# Fitting an antibody to a ribbon-helix-helix protein

A single loop serine, hydrogen-bonded to the antibody's backbone, distinguishes this site on a ribbon-helix-helix domain-containing protein. Around it lie an alanine-rich helix surface and several basic side chains.

Target sequence: MPGLRKRSVNLAGHATSVALEPEFWVVLETMAKERRISLAALIAELDTKRGESLLASFCRLSALAFVQQKAGGSKKRKPEGV

Starting antibody Fv: VH: QVQLQESGPGLVKPSETLSLTCTVSGFSVSDFEHHWVRQAPGKGLEWLGVILESGSRAYNTPFTSRLTISVDTSKNQFSLKLSSVTAADTAVYYCARAVDHKLDHWGQGTLVTVSS VL: EIVLTQSPDFQSVTPKEKVTITCRASQSVLNFLHWYQQKPDQSPKLLIKHAKTLASGIPSRFSGSGSGTDFTLTINSLEAEDAATYYCQQAYDYPTTFGQGTKLEIK

Structure prediction before any mutation:
Amino acid sequence: MPGLRKRSVNLAGHATSVALEPEFWVVLETMAKERRISLAALIAELDTKRGESLLASFCRLSALAFVQQKAGGSKKRKPEGV
Amino acid sequence: QVQLQESGPGLVKPSETLSLTCTVSGFSVSDFEHHWVRQAPGKGLEWLGVILESGSRAYNTPFTSRLTISVDTSKNQFSLKLSSVTAADTAVYYCARAVDHKLDHWGQGTLVTVSS
Amino acid sequence: EIVLTQSPDFQSVTPKEKVTITCRASQSVLNFLHWYQQKPDQSPKLLIKHAKTLASGIPSRFSGSGSGTDFTLTINSLEAEDAATYYCQQAYDYPTTFGQGTKLEIK
Repeated sequence: MPGLRKRSVNLAGHATSVALEPEFWVVLETMAKERRISLAALIAELDTKRGESLLASFCRLSALAFVQQKAGGSKKRKPEGV
Repeated sequence: QVQLQESGPGLVKPSETLSLTCTVSGFSVSDFEHHWVRQAPGKGLEWLGVILESGSRAYNTPFTSRLTISVDTSKNQFSLKLSSVTAADTAVYYCARAVDHKLDHWGQGTLVTVSS
Repeated sequence: EIVLTQSPDFQSVTPKEKVTITCRASQSVLNFLHWYQQKPDQSPKLLIKHAKTLASGIPSRFSGSGSGTDFTLTINSLEAEDAATYYCQQAYDYPTTFGQGTKLEIK
């Protein structure tokens, strides 16, 4: 099924299932590696920050924000002078 | 049913490359993280590195210039190459399967001796 | 890098006694702390995951506790087969690291 990849994560001692499209898992892995933490540690941090949002939704939005920041950062204006 | 097995030469000369293969069965090598861990005789466990499901790699700091971990999906295997070995690299080498760096299944281990 | 310090390094123990092994992390690892058992001439085996949860097939005489920086492995009535070296591992950051090990022997 081209859709969701389910991953069980332990959050504060409770097993929680998160289902995301594979593309989002790739971005989350990249985010975790840039911060030199495990993917499980990143998900635990996102869980503490999500407030009342669903964890899967917050993970997707966090991955989107990361990609948007990279694209914006990649557009650094170079000096156009001589 | 889940099994991992290390294979490769038990004796390697100094300055040469140590090369090991881990053959896995009962699961697809592409579905899990795969780690290499070694243990010098009489010593503790030393993490070497991992290849993630995505193909991304991470190595322990002392090994970043000498270590390569690779996967061969068609053979259901992953591998270790450690270049420029010295006697300090003599150890039992373990391959392991993991989820979130939790090493839930380990190979039997293979002793590699670095000696002239 | 997160350093894990176990205590004691070695303990000679009498069967049926309670044994306590500690692991201290140099910074918080939340509950991403696992314990492994390595019997003589064997590979390590996952014993306790996420500080407190027994792995599949592990006897209930084993238990884990702690979070953050201070963790404890307890064997509530030691059996002869528990003679092994025990390692903690943090799965919080890169590189993942192990404690130096605690060797238990039977008197």

Numbering is sequential along each chain, making that serine target Ser38. Each variant is compared with the parent, the best design so far. All structures and binding effects here are computed estimates that only experiments could confirm.

## VH His101Asp

Problem: What does VH His101Asp, in CDR-H3, do to binding?

Solution: The variant is predicted to bind more weakly and is dropped. Histidine only grazes target Ser38, yet with aspartate the complex cannot be modelled reliably. So faint a contact does not explain the loss.

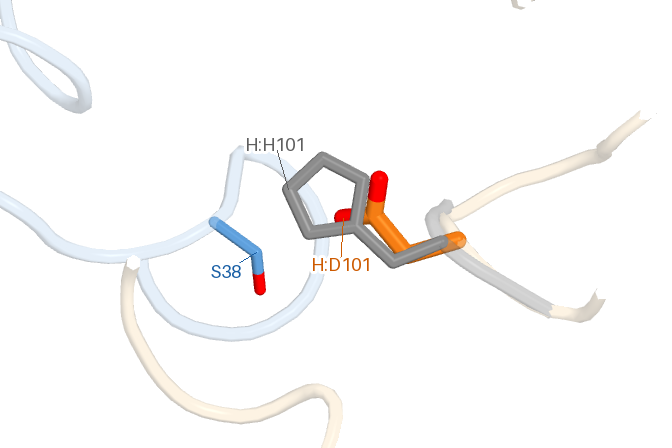
VH His101Asp is overlaid on the parent's pose near target Ser38, with the old side chain gray, the new orange and the target blue. Dashes in these pictures mark polar contacts in a single prediction; the text follows the consensus of the predictions, so the two can differ.

## VL His50Tyr

Problem: How does VL His50Tyr fare in CDR-L2?

Solution: It is predicted to bind more weakly, so histidine stays. Histidine rests against target Asn10, while the variant has no dependable placement. Tyrosine's longer ring may fit poorly beside that asparagine.

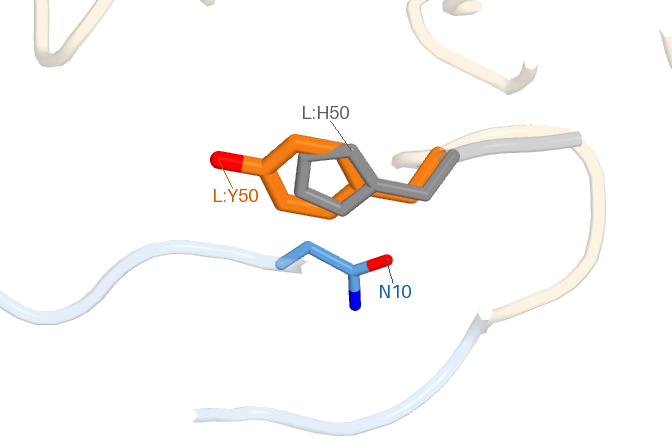
VL His50Tyr is shown with target Asn10.

## VL Ala91Val

Problem: What follows from VL Ala91Val in CDR-L3?

Solution: This variant is predicted to bind more weakly and is set aside. Alanine's backbone hydrogen-bonds to target Ser38; with valine, the binding geometry is uncertain. A larger side chain may disturb that stretch of backbone.

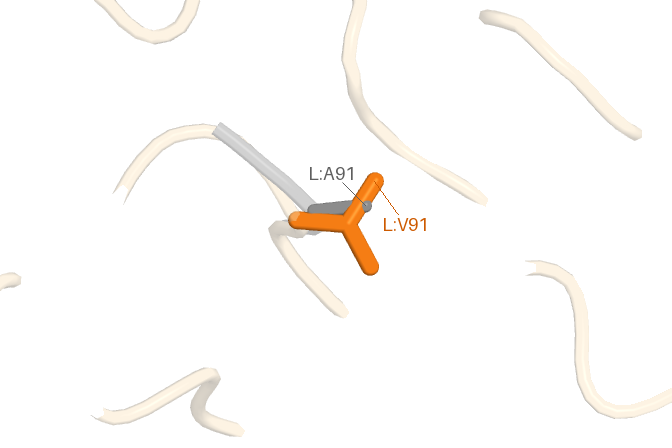
VL Ala91Val is overlaid on the parent's pose, with no target residue close enough to draw.

## VL Phe32Trp

Problem: VL Phe32Trp enlarges a CDR-L1 ring. What happens?

Solution: The antibody is predicted to bind more weakly, and the parent stands. Phenylalanine covers target Ala40, Ala41 and Ala44, whereas tryptophan yields no reliable complex. It may be too bulky for this helix surface.

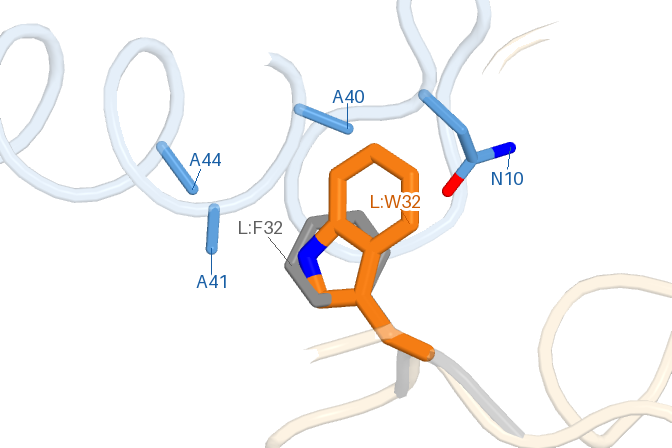
VL Phe32Trp is overlaid on the parent's pose near target Asn10, Ala40, Ala41 and Ala44.

## VL Asn31Val

Problem: How does binding respond to VL Asn31Val in CDR-L1?

Solution: The variant is predicted to bind more weakly, so asparagine remains. Its amide hydrogen-bonds to target Asn10. Valine's side chain cannot, which may explain why the variant finds no convincing position.

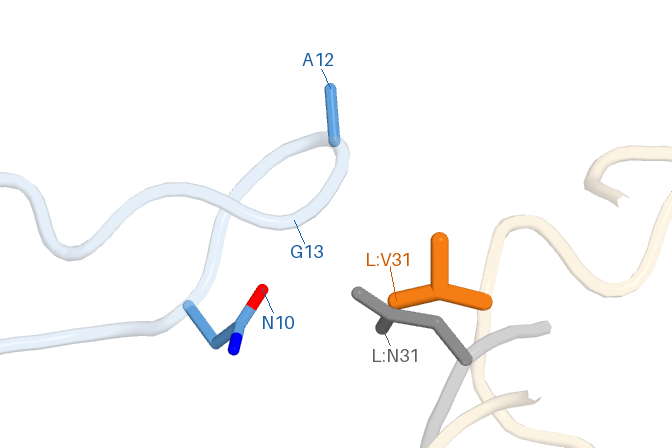
VL Asn31Val appears with target Asn10, Ala12 and Gly13.

## VH Asp100Ala

Problem: What is the effect of VH Asp100Ala in CDR-H3?

Solution: It is predicted to bind more weakly and is discarded. Aspartate forms a salt bridge with target Arg7 and touches target Ala40. The alanine complex is uncertain, plausibly because the charge pairing is gone.

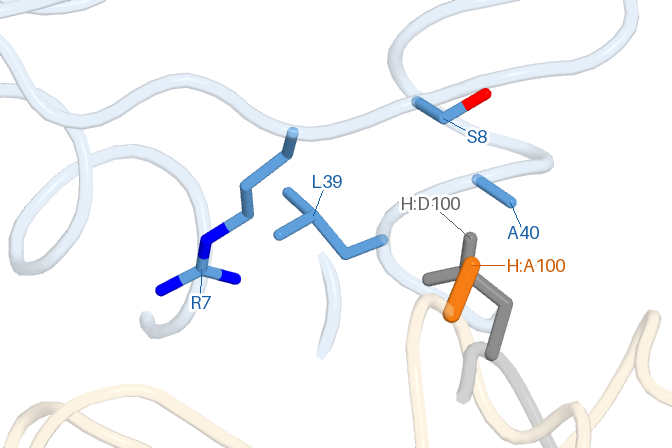
VH Asp100Ala is shown with target Arg7, Ser8, Leu39 and Ala40.

## VL Asp93Asn

Problem: VL Asp93Asn turns a CDR-L3 acid into an amide. What results?

Solution: The variant is predicted to bind more tightly and becomes the parent. Both residues lie against target Ile37, so the contacts alone do not explain the gain. A neutral amide may be cheaper than a charge to shield from water beside that hydrophobic residue.

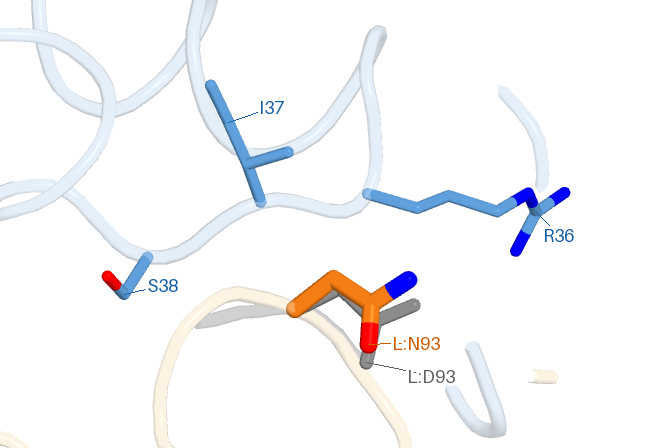
VL Asp93Asn appears with target Arg36, Ile37 and Ser38.

## VH Lys102Glu

Problem: What does the CDR-H3 charge reversal VH Lys102Glu do?

Solution: Predicted binding is about the same, and lysine stays. Neither residue makes a lasting contact with the target, which probably explains the indifference.

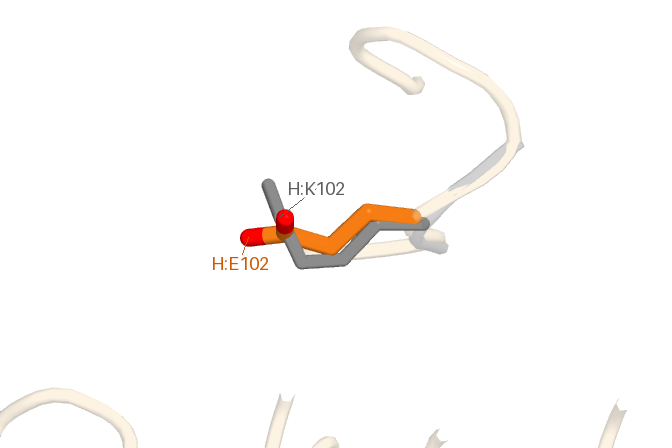
VH Lys102Glu is shown with no target residue close enough to draw.

## VL Tyr94Leu

Problem: How does VL Tyr94Leu fare in CDR-L3?

Solution: It is predicted to bind much more weakly and is dropped. Tyrosine lies against target Arg36 and Ile37, and its backbone hydrogen-bonds to that arginine's backbone. Leucine gives no trustworthy complex, suggesting that the broad ring helps hold the two loops together.

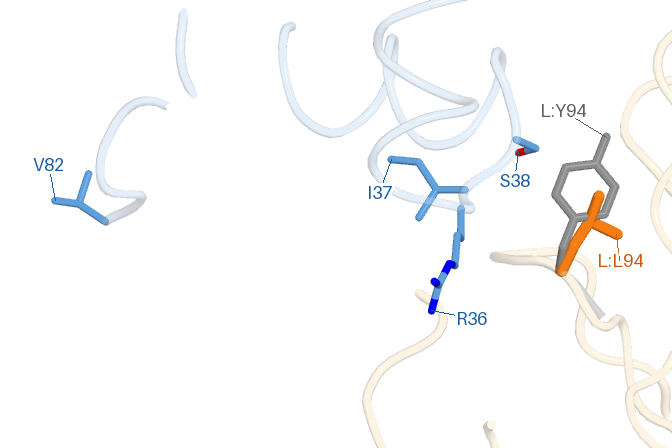
VL Tyr94Leu appears with target Arg36, Ile37, Ser38 and Val82.

## VL Phe32Ser

Problem: What happens when VL Phe32Ser puts a small polar residue in CDR-L1?

Solution: The variant is predicted to bind far more weakly, so the parent stands. Phenylalanine contacts target Ala40, Ala41 and Ala44, while serine leaves the binding mode unresolved. Those alanine methyl groups probably need a hydrophobic partner.

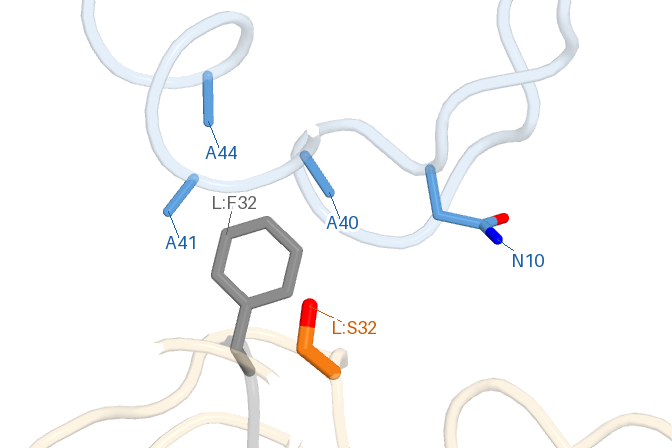
VL Phe32Ser is shown with target Asn10, Ala40, Ala41 and Ala44.

## VH Tyr59Leu

Problem: What follows from VH Tyr59Leu in CDR-H2?

Solution: The variant is predicted to bind about as tightly as the parent, which is retained. Neither tyrosine nor leucine engages the target steadily, so the ring seems to contribute little.

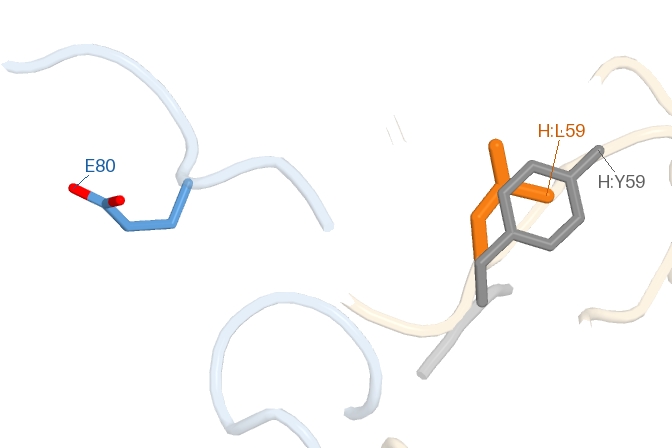
VH Tyr59Leu appears with target Glu80.

## VL Asn93Leu

Problem: VL Asn93Leu makes CDR-L3 more hydrophobic. How does binding respond?

Solution: The antibody is predicted to bind more weakly, so asparagine stays. Asparagine touches target Ile37, whereas leucine meets target Arg36. VL Tyr94 gains a backbone hydrogen bond to target Arg36, but VL Tyr92 loses one to target Ser38. The loop appears to shift unfavorably.

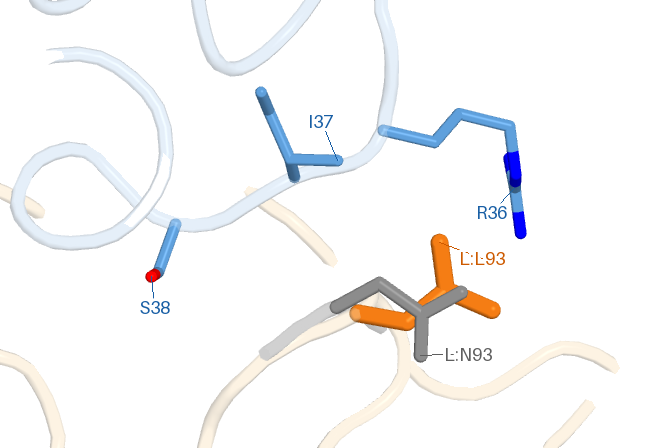
VL Asn93Leu is shown with target Arg36, Ile37 and Ser38.

## VL Phe32Leu

Problem: What comes of trading a CDR-L1 ring for an aliphatic chain in VL Phe32Leu?

Solution: The variant is predicted to bind more tightly and becomes the parent. Leucine keeps the contacts with target Ala40 and Ala41 but no longer reaches Ala44. A compact hydrophobic side chain may sit more comfortably against this helix, even while covering less of it.

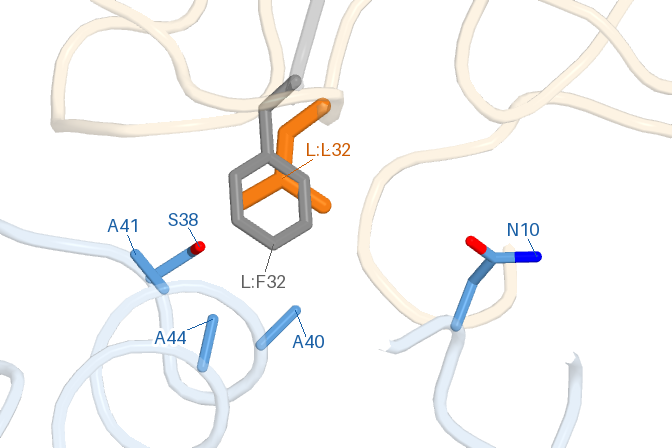
VL Phe32Leu appears with target Asn10, Ser38, Ala40, Ala41 and Ala44.

## VL Ala91Phe

Problem: What does VL Ala91Phe do in CDR-L3?

Solution: It is predicted to bind more weakly and is set aside. Phenylalanine keeps the backbone hydrogen bond to target Ser38 and adds contact with target Ala40. However, VH Ser56 loses its hydrogen bond to target Lys33, and VL Tyr94 loses its packing against target Arg36. The added bulk may displace the rest of the interface.

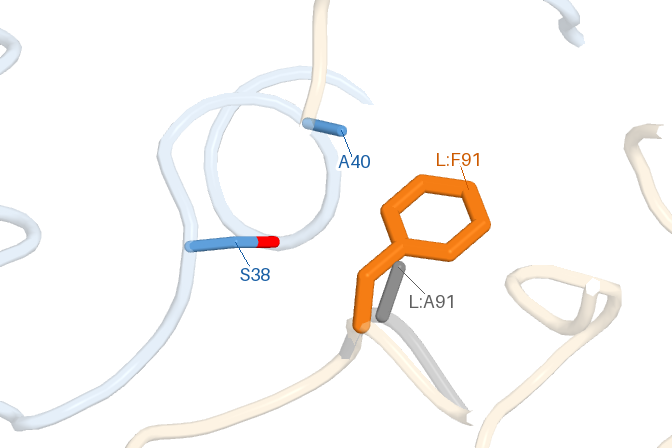
VL Ala91Phe is shown with target Ser38 and Ala40.

## VL Tyr92His

Problem: How does the smaller CDR-L3 ring of VL Tyr92His fare?

Solution: The variant is predicted to bind more tightly and is carried forward. Histidine preserves the backbone hydrogen bonds to target Ser38 and the contact with target Ala41. It gives up tyrosine's hydrogen bond to target Glu45, and both this position and VL Asn93 lose touch with target Ile37. These losses do not explain the gain, though the smaller ring might let the loop settle more easily.

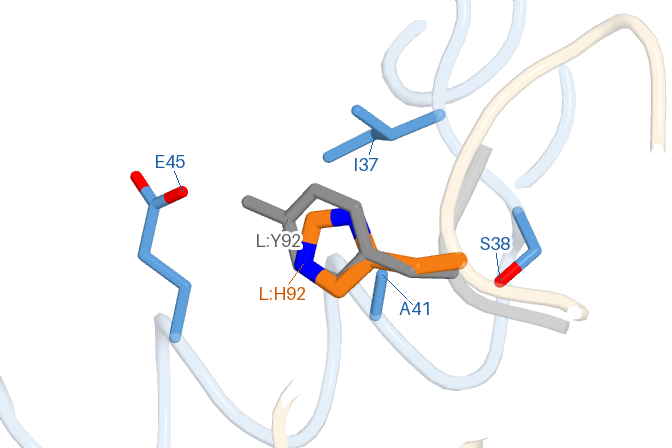
VL Tyr92His appears with target Ile37, Ser38, Ala41 and Glu45.

## VL Ala91Glu

Problem: VL Ala91Glu adds an acid to CDR-L3. What results?

Solution: The antibody is predicted to bind more weakly, so alanine remains. The position keeps its backbone hydrogen bond to target Ser38, but VL His92 loses one. VH Asp100 also loses contact with target Ala40, and VH Glu53 comes near the like-charged target Glu29. Again, a larger residue seems to unsettle contacts elsewhere.

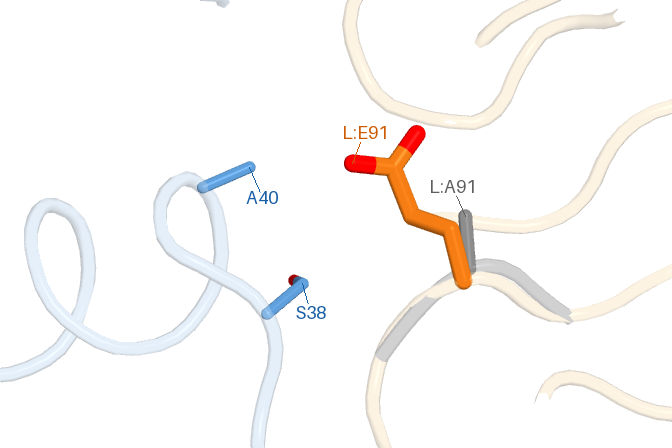
VL Ala91Glu is shown with target Ser38 and Ala40.

## VH Arg57Thr

Problem: What is the effect of VH Arg57Thr in CDR-H2?

Solution: Predicted binding is essentially unchanged, and arginine stays. Both residues hydrogen-bond to target Lys33 through the backbone, so the side chain probably matters little. VH Asp100 loses contact with target Ala40 at no evident cost.

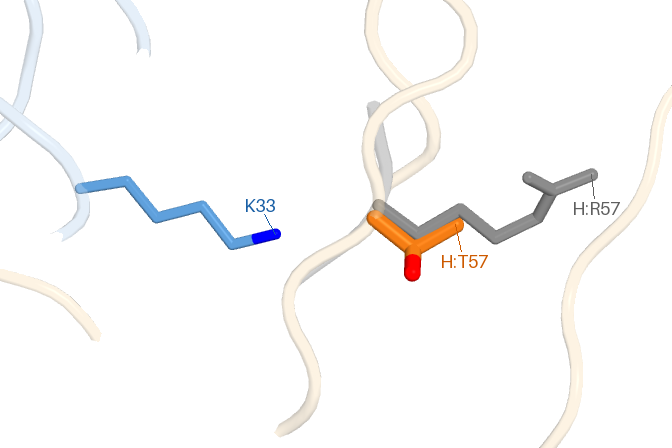
VH Arg57Thr appears with target Lys33.

## VL Leu32Trp

Problem: How does binding respond to VL Leu32Trp in CDR-L1?

Solution: The variant is predicted to bind much more weakly, so leucine stays. Leucine fits against target Ala40 and Ala41, whereas the tryptophan variant cannot be placed reliably. Excess bulk is again a likely cause.

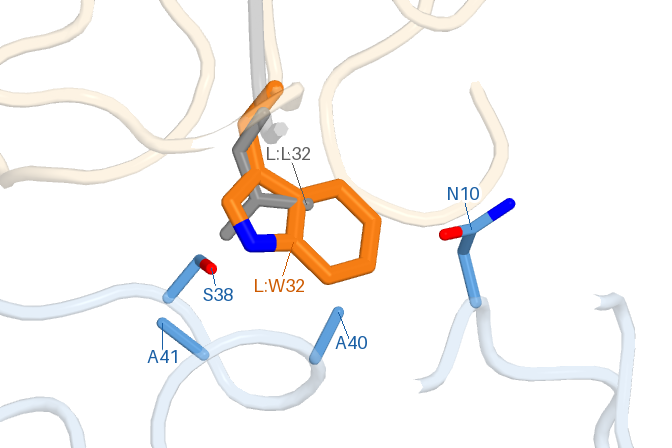
VL Leu32Trp is shown with target Asn10, Ser38, Ala40 and Ala41.

## VL Phe32Leu + Tyr92His + Asp93Asn

The best design overall: VH: QVQLQESGPGLVKPSETLSLTCTVSGFSVSDFEHHWVRQAPGKGLEWLGVILESGSRAYNTPFTSRLTISVDTSKNQFSLKLSSVTAADTAVYYCARAVDHKLDHWGQGTLVTVSS VL: EIVLTQSPDFQSVTPKEKVTITCRASQSVLNLLHWYQQKPDQSPKLLIKHAKTLASGIPSRFSGSGSGTDFTLTINSLEAEDAATYYCQQAHNYPTTFGQGTKLEIK

With VL Phe32Leu + Tyr92His + Asp93Asn, the antibody is predicted to bind much more tightly than the starting design. Its interface is modelled with moderate confidence.

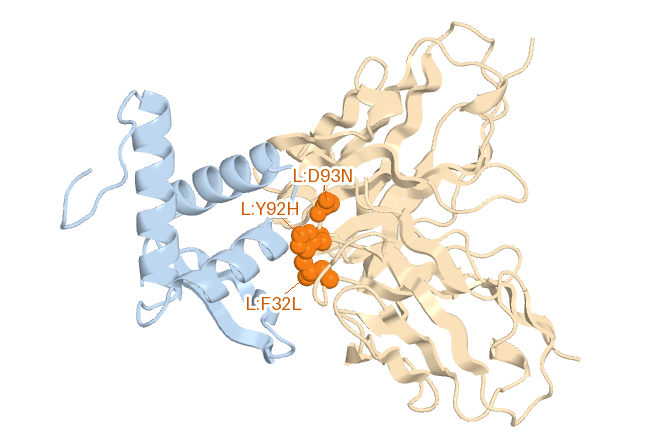
The final complex shows the target in pale blue and the antibody in pale orange, with the substituted side chains as orange spheres.

## What this target wants from a binder

The predictions favor a CDR-L3 whose backbone hydrogen-bonds to target Arg36 and Ser38. Among the residues tried, that means a small alanine at VL 91, histidine at VL 92, a neutral amide at VL 93 and tyrosine at VL 94. Against target Ala40 and Ala41, they favor a medium-sized hydrophobic residue, leucine, at VL 32.

Around this core, they favor keeping VH Asp100 paired with target Arg7, VL Asn31 and VL His50 beside target Asn10, and histidine at VH 101. CDR-H2 adds modelled contacts with target Arg5, Glu29 and Lys33, while VH 57, 59 and 102 tolerate the substitutions tried.

The predictions argue against enlarging VL Ala91, and most strongly against tryptophan or serine at VL 32 and leucine in place of VL Tyr94.